User: The target is a Helicobacter protein containing a methyltransferase FkbM domain. The site is a surface of helices and adjoining loops, and the binder is an antibody Fv.

Target sequence: MKIDTDGFDFKVLRSARETLEMHKPCIYFEWDKFHLEAQNENVLSIFSFLGELGYEWAIIYDNFGNLLCTISTSDTQNLALLMKYTKISNCNIFYYDVLLFHSISDCEEYLRYKGV

Starting binder: VH: QVQLTESGPGLVAPSQSLSITCTVSGFSLTGYAVHWVRQPPGKGLEWLVVIRSSGTAFYNSALKSRLSISKDNSKSQVFLKMNSLQTDDTAMYYCARGTAMDYWGQGTTLTVSS VL: DIELTQSPATLSVTPGDSVSLSCRASQSVEEFLHWYQQKSHESPRLLIKYASQLESGIPSRFSGSGSGTDFTLSINSVETEDFGMYFCQQEFTPPYTFGGGTKLEIK

Here is the predicted structure of the unmutated complex.
């Protein structure tokens, strides 16, 4: 399931809890501090929510479309560092694209496809 | 109605092993994490372990060598095992649901005494 | 491990008073700080999640604030049912430690 979030709304994602638990779709969203704060959302809590549902791994792309890293949804320290990086005055990275798989094997297969 | 219920042996001799079960209802273990937390008599809360819906677990670092957690999703049960019990393991043992523990069991008392 | 230091250890108040309880983390936990109430002979009850989000069913006289290392639980006009223990907990990085607690008691 691809969640297209031009101005991503975590309230919509949270309201889909039953669908996510039942169908376990691939999730794609824009992780943008500016838009999330405009929605009065904690920028890190989405990963706690998805991790609770079994999404253990996130694939992070920068805003130029480069695969940046893979990270556990429980690694809140490094997720916080990624978000703080977008606040550096000399930084041209203002948001990330995030891709999550419910299955570790699907995540690994995707990464092999992308040459990582 | 979300509910968690702990069950355990009550009294155990030192050096023995503890096995406690948390039985849940009103939600699925495939969609929620479950924590174990203990409270010695008259003292504060000590976090022990969490098992996430995926089965990934994180342990209290001081107790990691003595703790294990597992679950049976089809039986709606979470199992805590603790080895090498000592008298200072005497406490109320709680299980609790979720990130930000929004539902708690009533707890089960463990007394470690000869 | 991240240590949470709660102060004061005991707070004696008259019903109707407004109070603030402090929780300080040994390192930043961002907003991953939760508050629990525990009354005598009861299980803990979630009051505030993620520093400032009031849990459903909790009276609006409770509020939370702070981020990083310094957090406050506020009770506006304490009622008789509010007396008991209050614990903070961080859920930023395992182990998900609790603070030592603040006892709120009648003066």
């Amino acid at each position: 399931m691809k969640i297209d979030t031009d101005g991503f709304d975590f309230k919509v994602l949270r309201s889909a809890r039953e669908t996510l638990e039942m169908h376990k779709p691939c999730i794609y969203f824009e992780w943008d501090k500016f838009h999330l704060e405009a929605q009065n959302e904690n920028v890190l809590s989405i990963f706690s929510f998805l991790g609770e549902l079994g999404y253990e791994w996130a694939i992070i792309y920068d805003n130029f479309g480069n695969l940046l890293c893979t990270i556990s949804t429980s690694d809140t320290q490094n997720l916080a560092l990624l978000m703080k990086y977008t606040k550096i005055s000399n930084c041209n990275i203002f948001y990330y694209d995030v891709l999550l798989f419910h299955s570790i094997s699907d995540c690994e297969e995707y990464l092999r496809y992308k040459g990582v | 109605q979300v509910q968690l219920t702990e069950s355990g042996p009550g009294l155990v001799a030192p050096s023995q092993s503890l096995s406690i079960t948390c039985t849940v209802s009103g939600f699925s273990l495939t969609g929620y994490a479950v924590h174990w937390v203990r409270q010695p008599p008259g003292k504060g809360l000590e976090w022990l372990v969490v098992i996430r819906s995926s089965g990934t677990a994180f342990y209290n670092s001081a107790l990691k060598s003595r703790l294990s957690i597992s679950k049976d999703n089809s039986k709606s049960q979470v199992f805590l095992k603790m080895n090498s019990l000592q008298t200072d393991d005497t406490a109320m043992y709680y299980c609790a649901r979720g990130t930000a523990m929004d539902y708690w069991g009533q707890g089960t008392t463990l007394t470690v005494s000869s | 491990d991240i240590e949470l230091t709660q102060s004061p250890a005991t707070l004696s108040v008259t019903p109707g008073d407004s109070v603030s309880l402090s929780c300080r983390a040994s390192q930043s936990v961002e907003e991953f700080l939760h508050w629990y109430q525990q009354k005598s002979h009861e299980s803990p009850r979630l009051l505030i999640k993620y520093a400032s989000q009031l849990e459903s069913g909790i009276p609006s006289r409770f509020s939370g604030s702070g981020s990083g290392t310094d957090f406050t639980l506020s009770i506006n006009s304490v009622e008789t049912e509010d007396f008991g223990m209050y614990f903070c907990q961080q859920e930023f990085t395992p182990p998900y430690t609790f603070g030592g607690g603040t006892k709120l008691e009648i003066k």

How do they meet?

Model: All structures and binding outcomes here are computed, not measured. Numbering runs sequentially along each chain. VH faces a charged patch around target R17, E52 and E56, while VL covers target L44, T76, Q77 and A80. This design is the first baseline, meaning the best so far.

User: The first round changes T to N at position 93 of VL. Does that raise binding?

Model: It doesn't; it lowers predicted binding. VL T93 rests against target Q77, whereas the variant has no reliable pose. Threonine's branched shape may suit that contact better. The baseline stays.

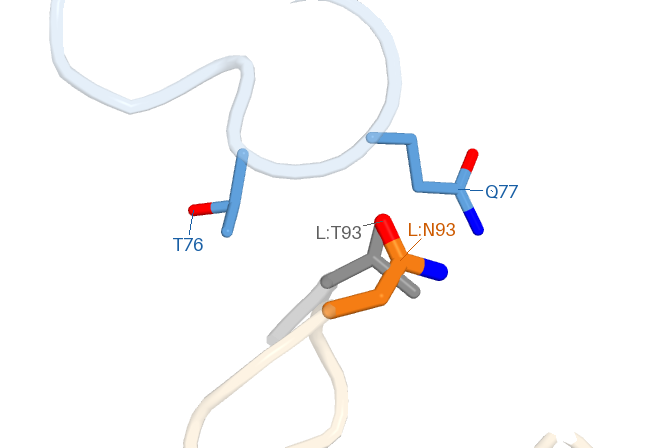
VL T to N at position 93, with the old side chain gray, the new one orange, and target T76 and Q77 blue. Each close-up shows one of several predicted models, with close polar atoms joined by dashes; the discussion ignores those that don't recur across predictions.

User: Take S to T at position 54 and G to A at position 98 of VH, with Y to S at position 50 of VL. Do they help or hurt?

Model: They hurt predicted binding badly. In the baseline, VH S54 hydrogen-bonds to target E56, VH G98 grazes target E52, and VL Y50 lies against target S45. The variant cannot be placed with confidence, and no single change can be blamed.

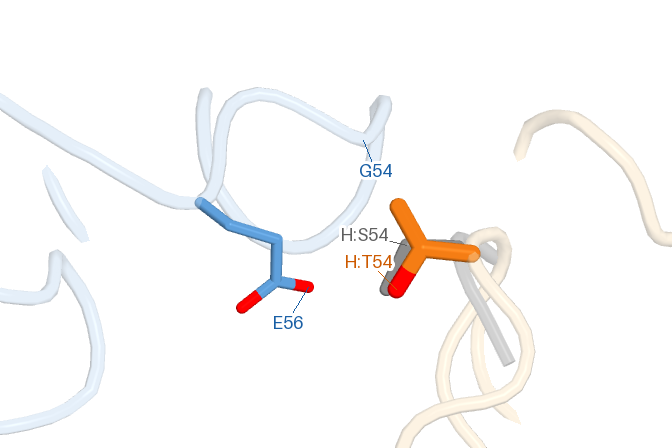
VH S to T at position 54, overlaid on the baseline pose beside target G54 and E56.

User: Is the version with G to E at position 31 of VH a better binder than the baseline?

Model: No, it is predicted to be far poorer. The backbone of VH G31 hydrogen-bonds to target R17, and no dependable pose emerges with glutamate. A larger, negative residue may fit badly near target E21 and E52.

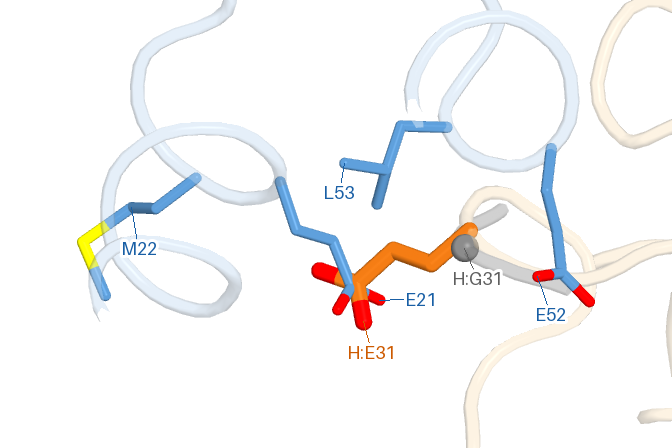
VH G to E at position 31, overlaid on the baseline pose with target E21, M22, E52 and L53.

User: With S to N at position 53 of VH, plus E to M at position 30 and F to W at position 92 of VL, would binding suffer?

Model: Yes, modelled binding suffers greatly. VH S53 hydrogen-bonds to the target backbone at E52 and G54. VL E30 lies against target L44 and A80, and VL F92 covers target T76, Q77 and A80. The variant's placement is uncertain, so crowding by the bulkier asparagine or tryptophan is only a guess.

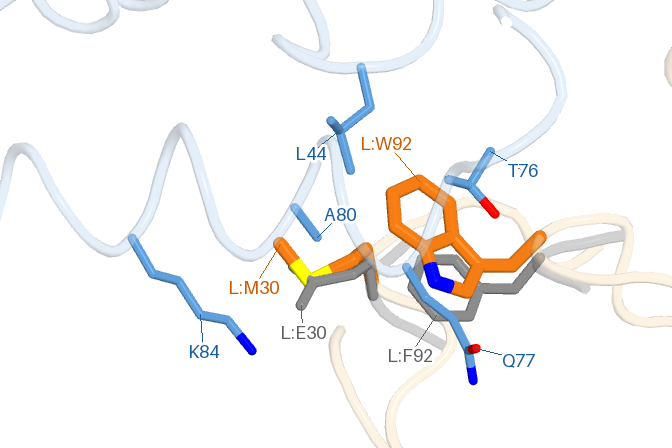
VL F to W at position 92 and E to M at position 30, overlaid on the baseline pose with target L44, T76, Q77, A80 and K84.

User: Would I regret ordering E to D at position 30 with F to L at position 92, both in VL?

Model: Probably; predicted binding gets much worse, with no trustworthy pose. Both side chains shrink, so they may fall short of the target surface around L44, Q77 and A80. Their separate effects are unknown.

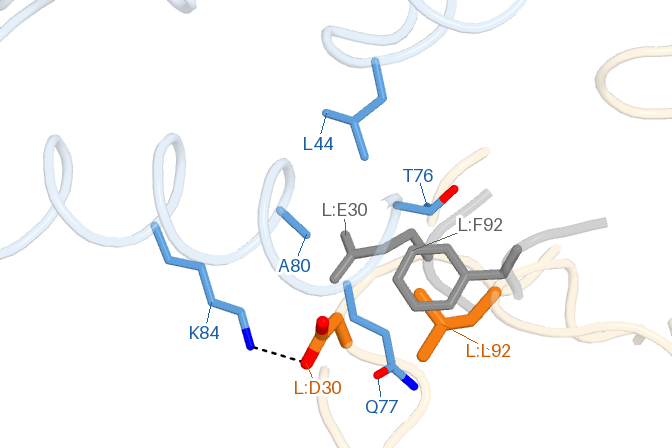
VL F to L at position 92 and E to D at position 30, with target L44, T76, Q77, A80 and K84.

User: Suppose someone changes E to D at position 31 and Y to V at position 50 of VL. Is that an upgrade?

Model: No, a large predicted downgrade. VL E31 hydrogen-bonds to target N42, and VL Y50 meets target S45. Shorter replacements might miss those partners, but the new pose is too uncertain to tell.

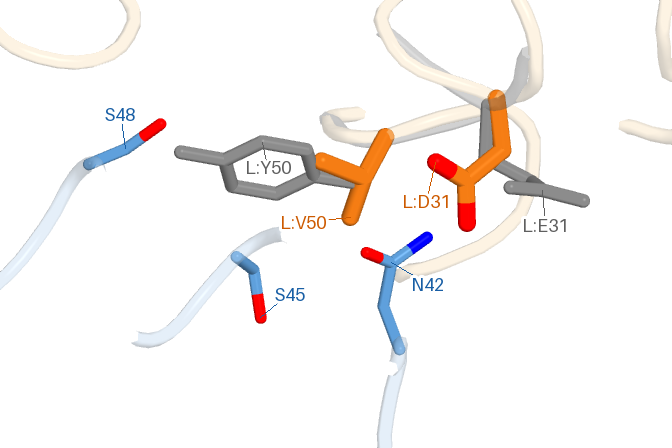
VL Y to V at position 50 and E to D at position 31, overlaid on the baseline pose with target N42, S45 and S48.

User: Say whether F to L at position 32 of VL raises binding.

Model: It does, by a wide predicted margin. Leucine touches target L44 and T76 just as phenylalanine does, while VL T93 loses its packing against target Q77. Those contacts don't explain the gain, though a smaller hydrophobic side chain may fit more comfortably. This becomes the baseline.

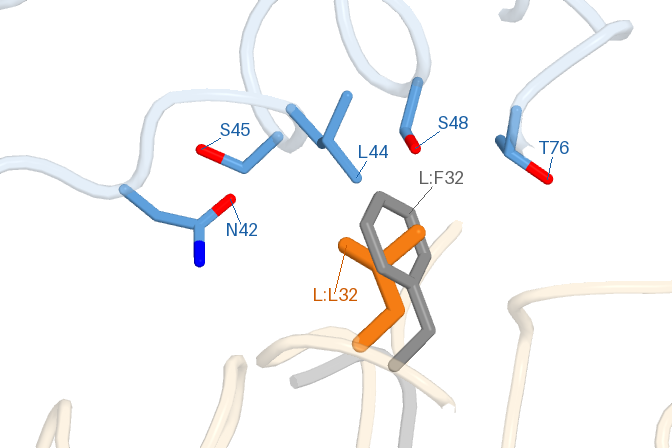
VL F to L at position 32, with target N42, L44, S45, S48 and T76.

User: In VH, do A to S at position 33 and R to K at position 52 help or hurt?

Model: They help predicted binding. VH S33 keeps alanine's packing and backbone hydrogen bond with target E52, and its hydroxyl adds another bond to that residue. VH R52 forms a salt bridge with target E56 and hydrogen-bonds to target G51 and T73, whereas lysine only skims the area. Elsewhere, VH Y32 gains a hydrogen bond to target R17. Neither change is isolated, and both enter the baseline.

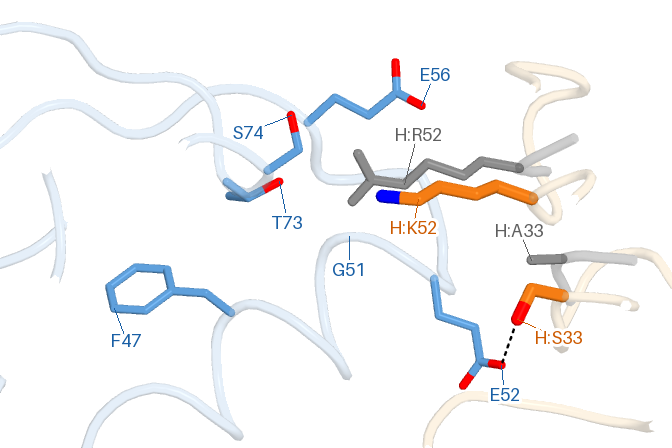
VH R to K at position 52 and A to S at position 33, with target F47, G51, E52, E56, T73 and S74.

User: Does K to E at position 52 of VH make a better binder than that baseline?

Model: No, a far poorer one is predicted, with no reliable pose. Lysine makes little direct contact, but sits near target E52 and E56. Glutamate probably brings charge repulsion that lysine and arginine both avoid.

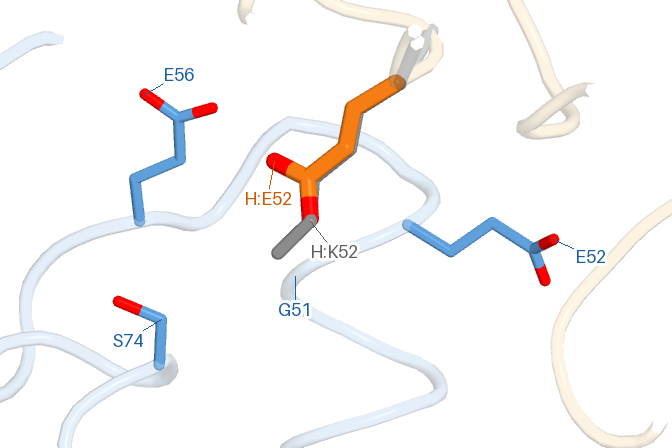
VH K to E at position 52, overlaid on the baseline pose with target G51, E52, E56 and S74.

User: If a round combines S to G at positions 53 and 54 of VH with T to N at position 93 of VL, does binding suffer?

Model: No, it is expected to hold steady. The serines' side-chain hydrogen bonds to the target backbone and E56 disappear, as does that of VH S33 to target E52. VH G53 keeps a backbone bond to target E52, and VL position 93 remains peripheral. The two hydroxyls seem dispensable, but the baseline stays.

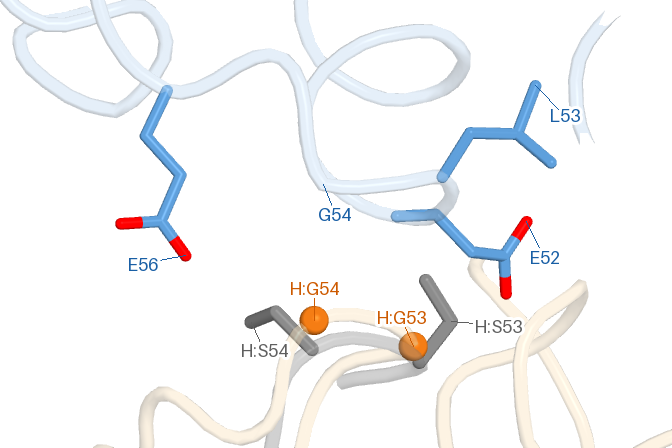
VH S to G at positions 53 and 54, with target E52, L53, G54 and E56.

User: Is T to I at position 99 of VH, with Y to R at position 50 of VL, something I'd regret ordering?

Model: Probably; computed binding falls sharply. VH T99 nestles against target S48 and E52, and VL Y50 against target S45. The variant adopts a different pose, with isoleucine on target E109, Y110 and Y113, and arginine against target Y113 and the like-charged K114. Either change might disfavor the original fit.

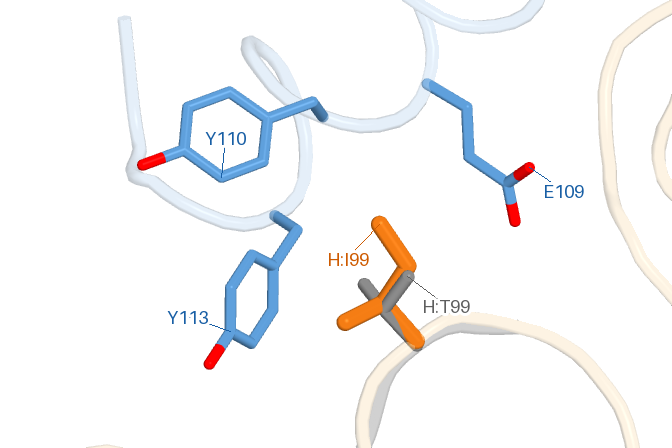
VH T to I at position 99, with the old binder overlaid on the new pose beside target E109, Y110 and Y113.

User: Suppose T to N at position 93 of VL goes into the current baseline alone. Is that an upgrade?

Model: No, the prediction is more of a wash, so threonine stays. Both residues only brush target T76 and Q77. In the first round threonine has packing against target Q77 to lose, which may explain why the same change is costly there.

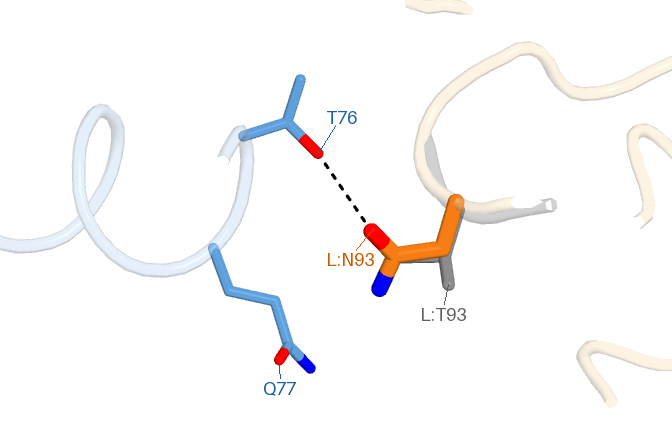
VL T to N at position 93, with target T76 and Q77.

User: Say whether S to G at positions 53 and 54 of VH, with E to G at position 31 of VL, raises binding.

Model: It does in the prediction, and all three join the baseline. The VH glycines again shed the serines' side-chain bonds. VL G31 largely gives up contact with target N42, but the backbone of VL E30 now hydrogen-bonds to it. VL F92 gains packing against target L44, while VL L32 loses it with target T76. Since the VH pair brings no gain in its earlier combination, VL G31 plausibly helps by letting its loop settle, though it is not tested alone.

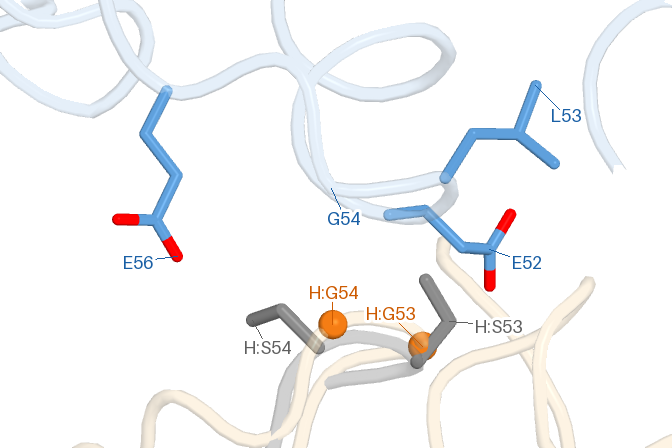
VH S to G at positions 53 and 54, with target E52, L53, G54 and E56.

User: Do T to N at position 56 and T to R at position 99 of VH, with Q to N at position 53 of VL, help or hurt?

Model: They hurt modelled binding severely, leaving no convincing pose. In the baseline, VH T56 hydrogen-bonds to target E56, and VL Q53 to the backbone of target N40. VH position 99 may lack room for arginine or isoleucine beside target S48 and E52, but neither is tried alone.

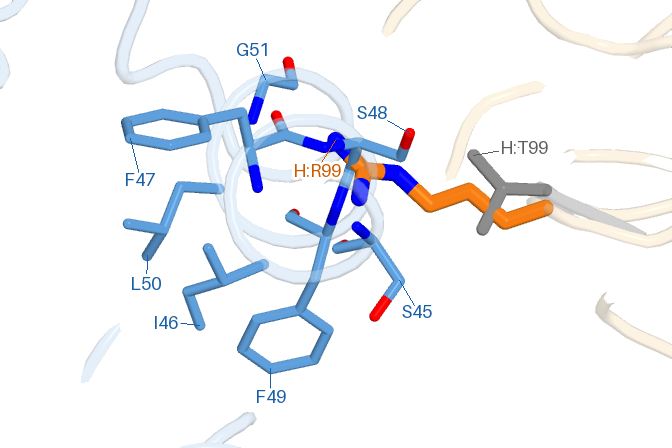
VH T to R at position 99, overlaid on the baseline pose with target S45 through G51.

User: Is the version with T to K at position 30 of VH a better binder?

Model: No, they're predicted to be on par. Lysine still lies against target E21, but hydrogen bonds to it from VH T30 and the VH G31 backbone are lost, and no salt bridge appears. The baseline stays.

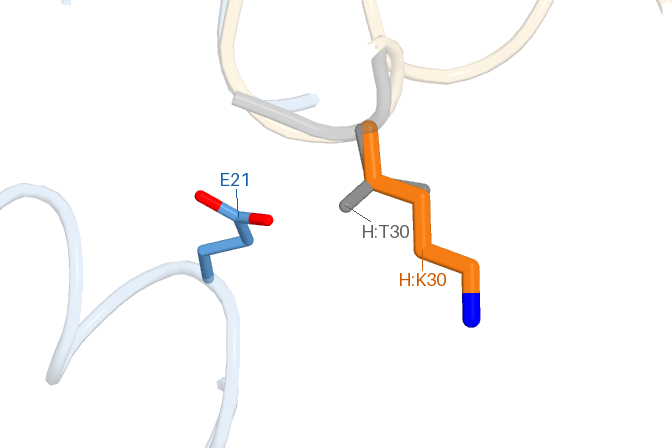
VH T to K at position 30, with target E21.

User: Which design is best overall?

Model: The one from round thirteen, predicted to bind far better than the start, with a confidently modelled interface. VH carries A to S at position 33, R to K at position 52, and S to G at positions 53 and 54. VL carries E to G at position 31 and F to L at position 32.

Final binder: VH: QVQLTESGPGLVAPSQSLSITCTVSGFSLTGYSVHWVRQPPGKGLEWLVVIKGGGTAFYNSALKSRLSISKDNSKSQVFLKMNSLQTDDTAMYYCARGTAMDYWGQGTTLTVSS VL: DIELTQSPATLSVTPGDSVSLSCRASQSVEGLLHWYQQKSHESPRLLIKYASQLESGIPSRFSGSGSGTDFTLSINSVETEDFGMYFCQQEFTPPYTFGGGTKLEIK

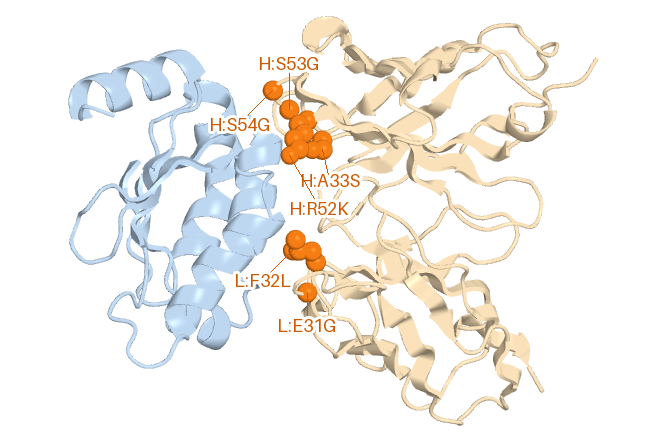
The final complex, with the target pale blue, the binder pale orange, and side chains that differ from the start as orange spheres.

User: What does this target want from a binder?

Model: The predictions favor mostly small, hydrogen-bonding VH residues over the charged patch. VH S33, G53 and T99 hold target E52 through their backbones, and VH T56 bonds to target E56. VH S28, T30, G31 and Y32 engage the area of target R17 and E21.

In VL, they favor hydrophobic L32 and F92 against target L44, with leucine preferred to phenylalanine at position 32 and glycine beside it at 31. VL E30 supplies a salt bridge to target K84, VL Y50 lays its ring against target N42 and S45, and VL Q53 reaches the target backbone at N40.

They argue most directly against glutamate at VH positions 31 and 52, near the target's acidic residues. More tentatively, because those changes come in groups, they disfavor enlarging VH T99 or replacing VL E30, Y50 and F92.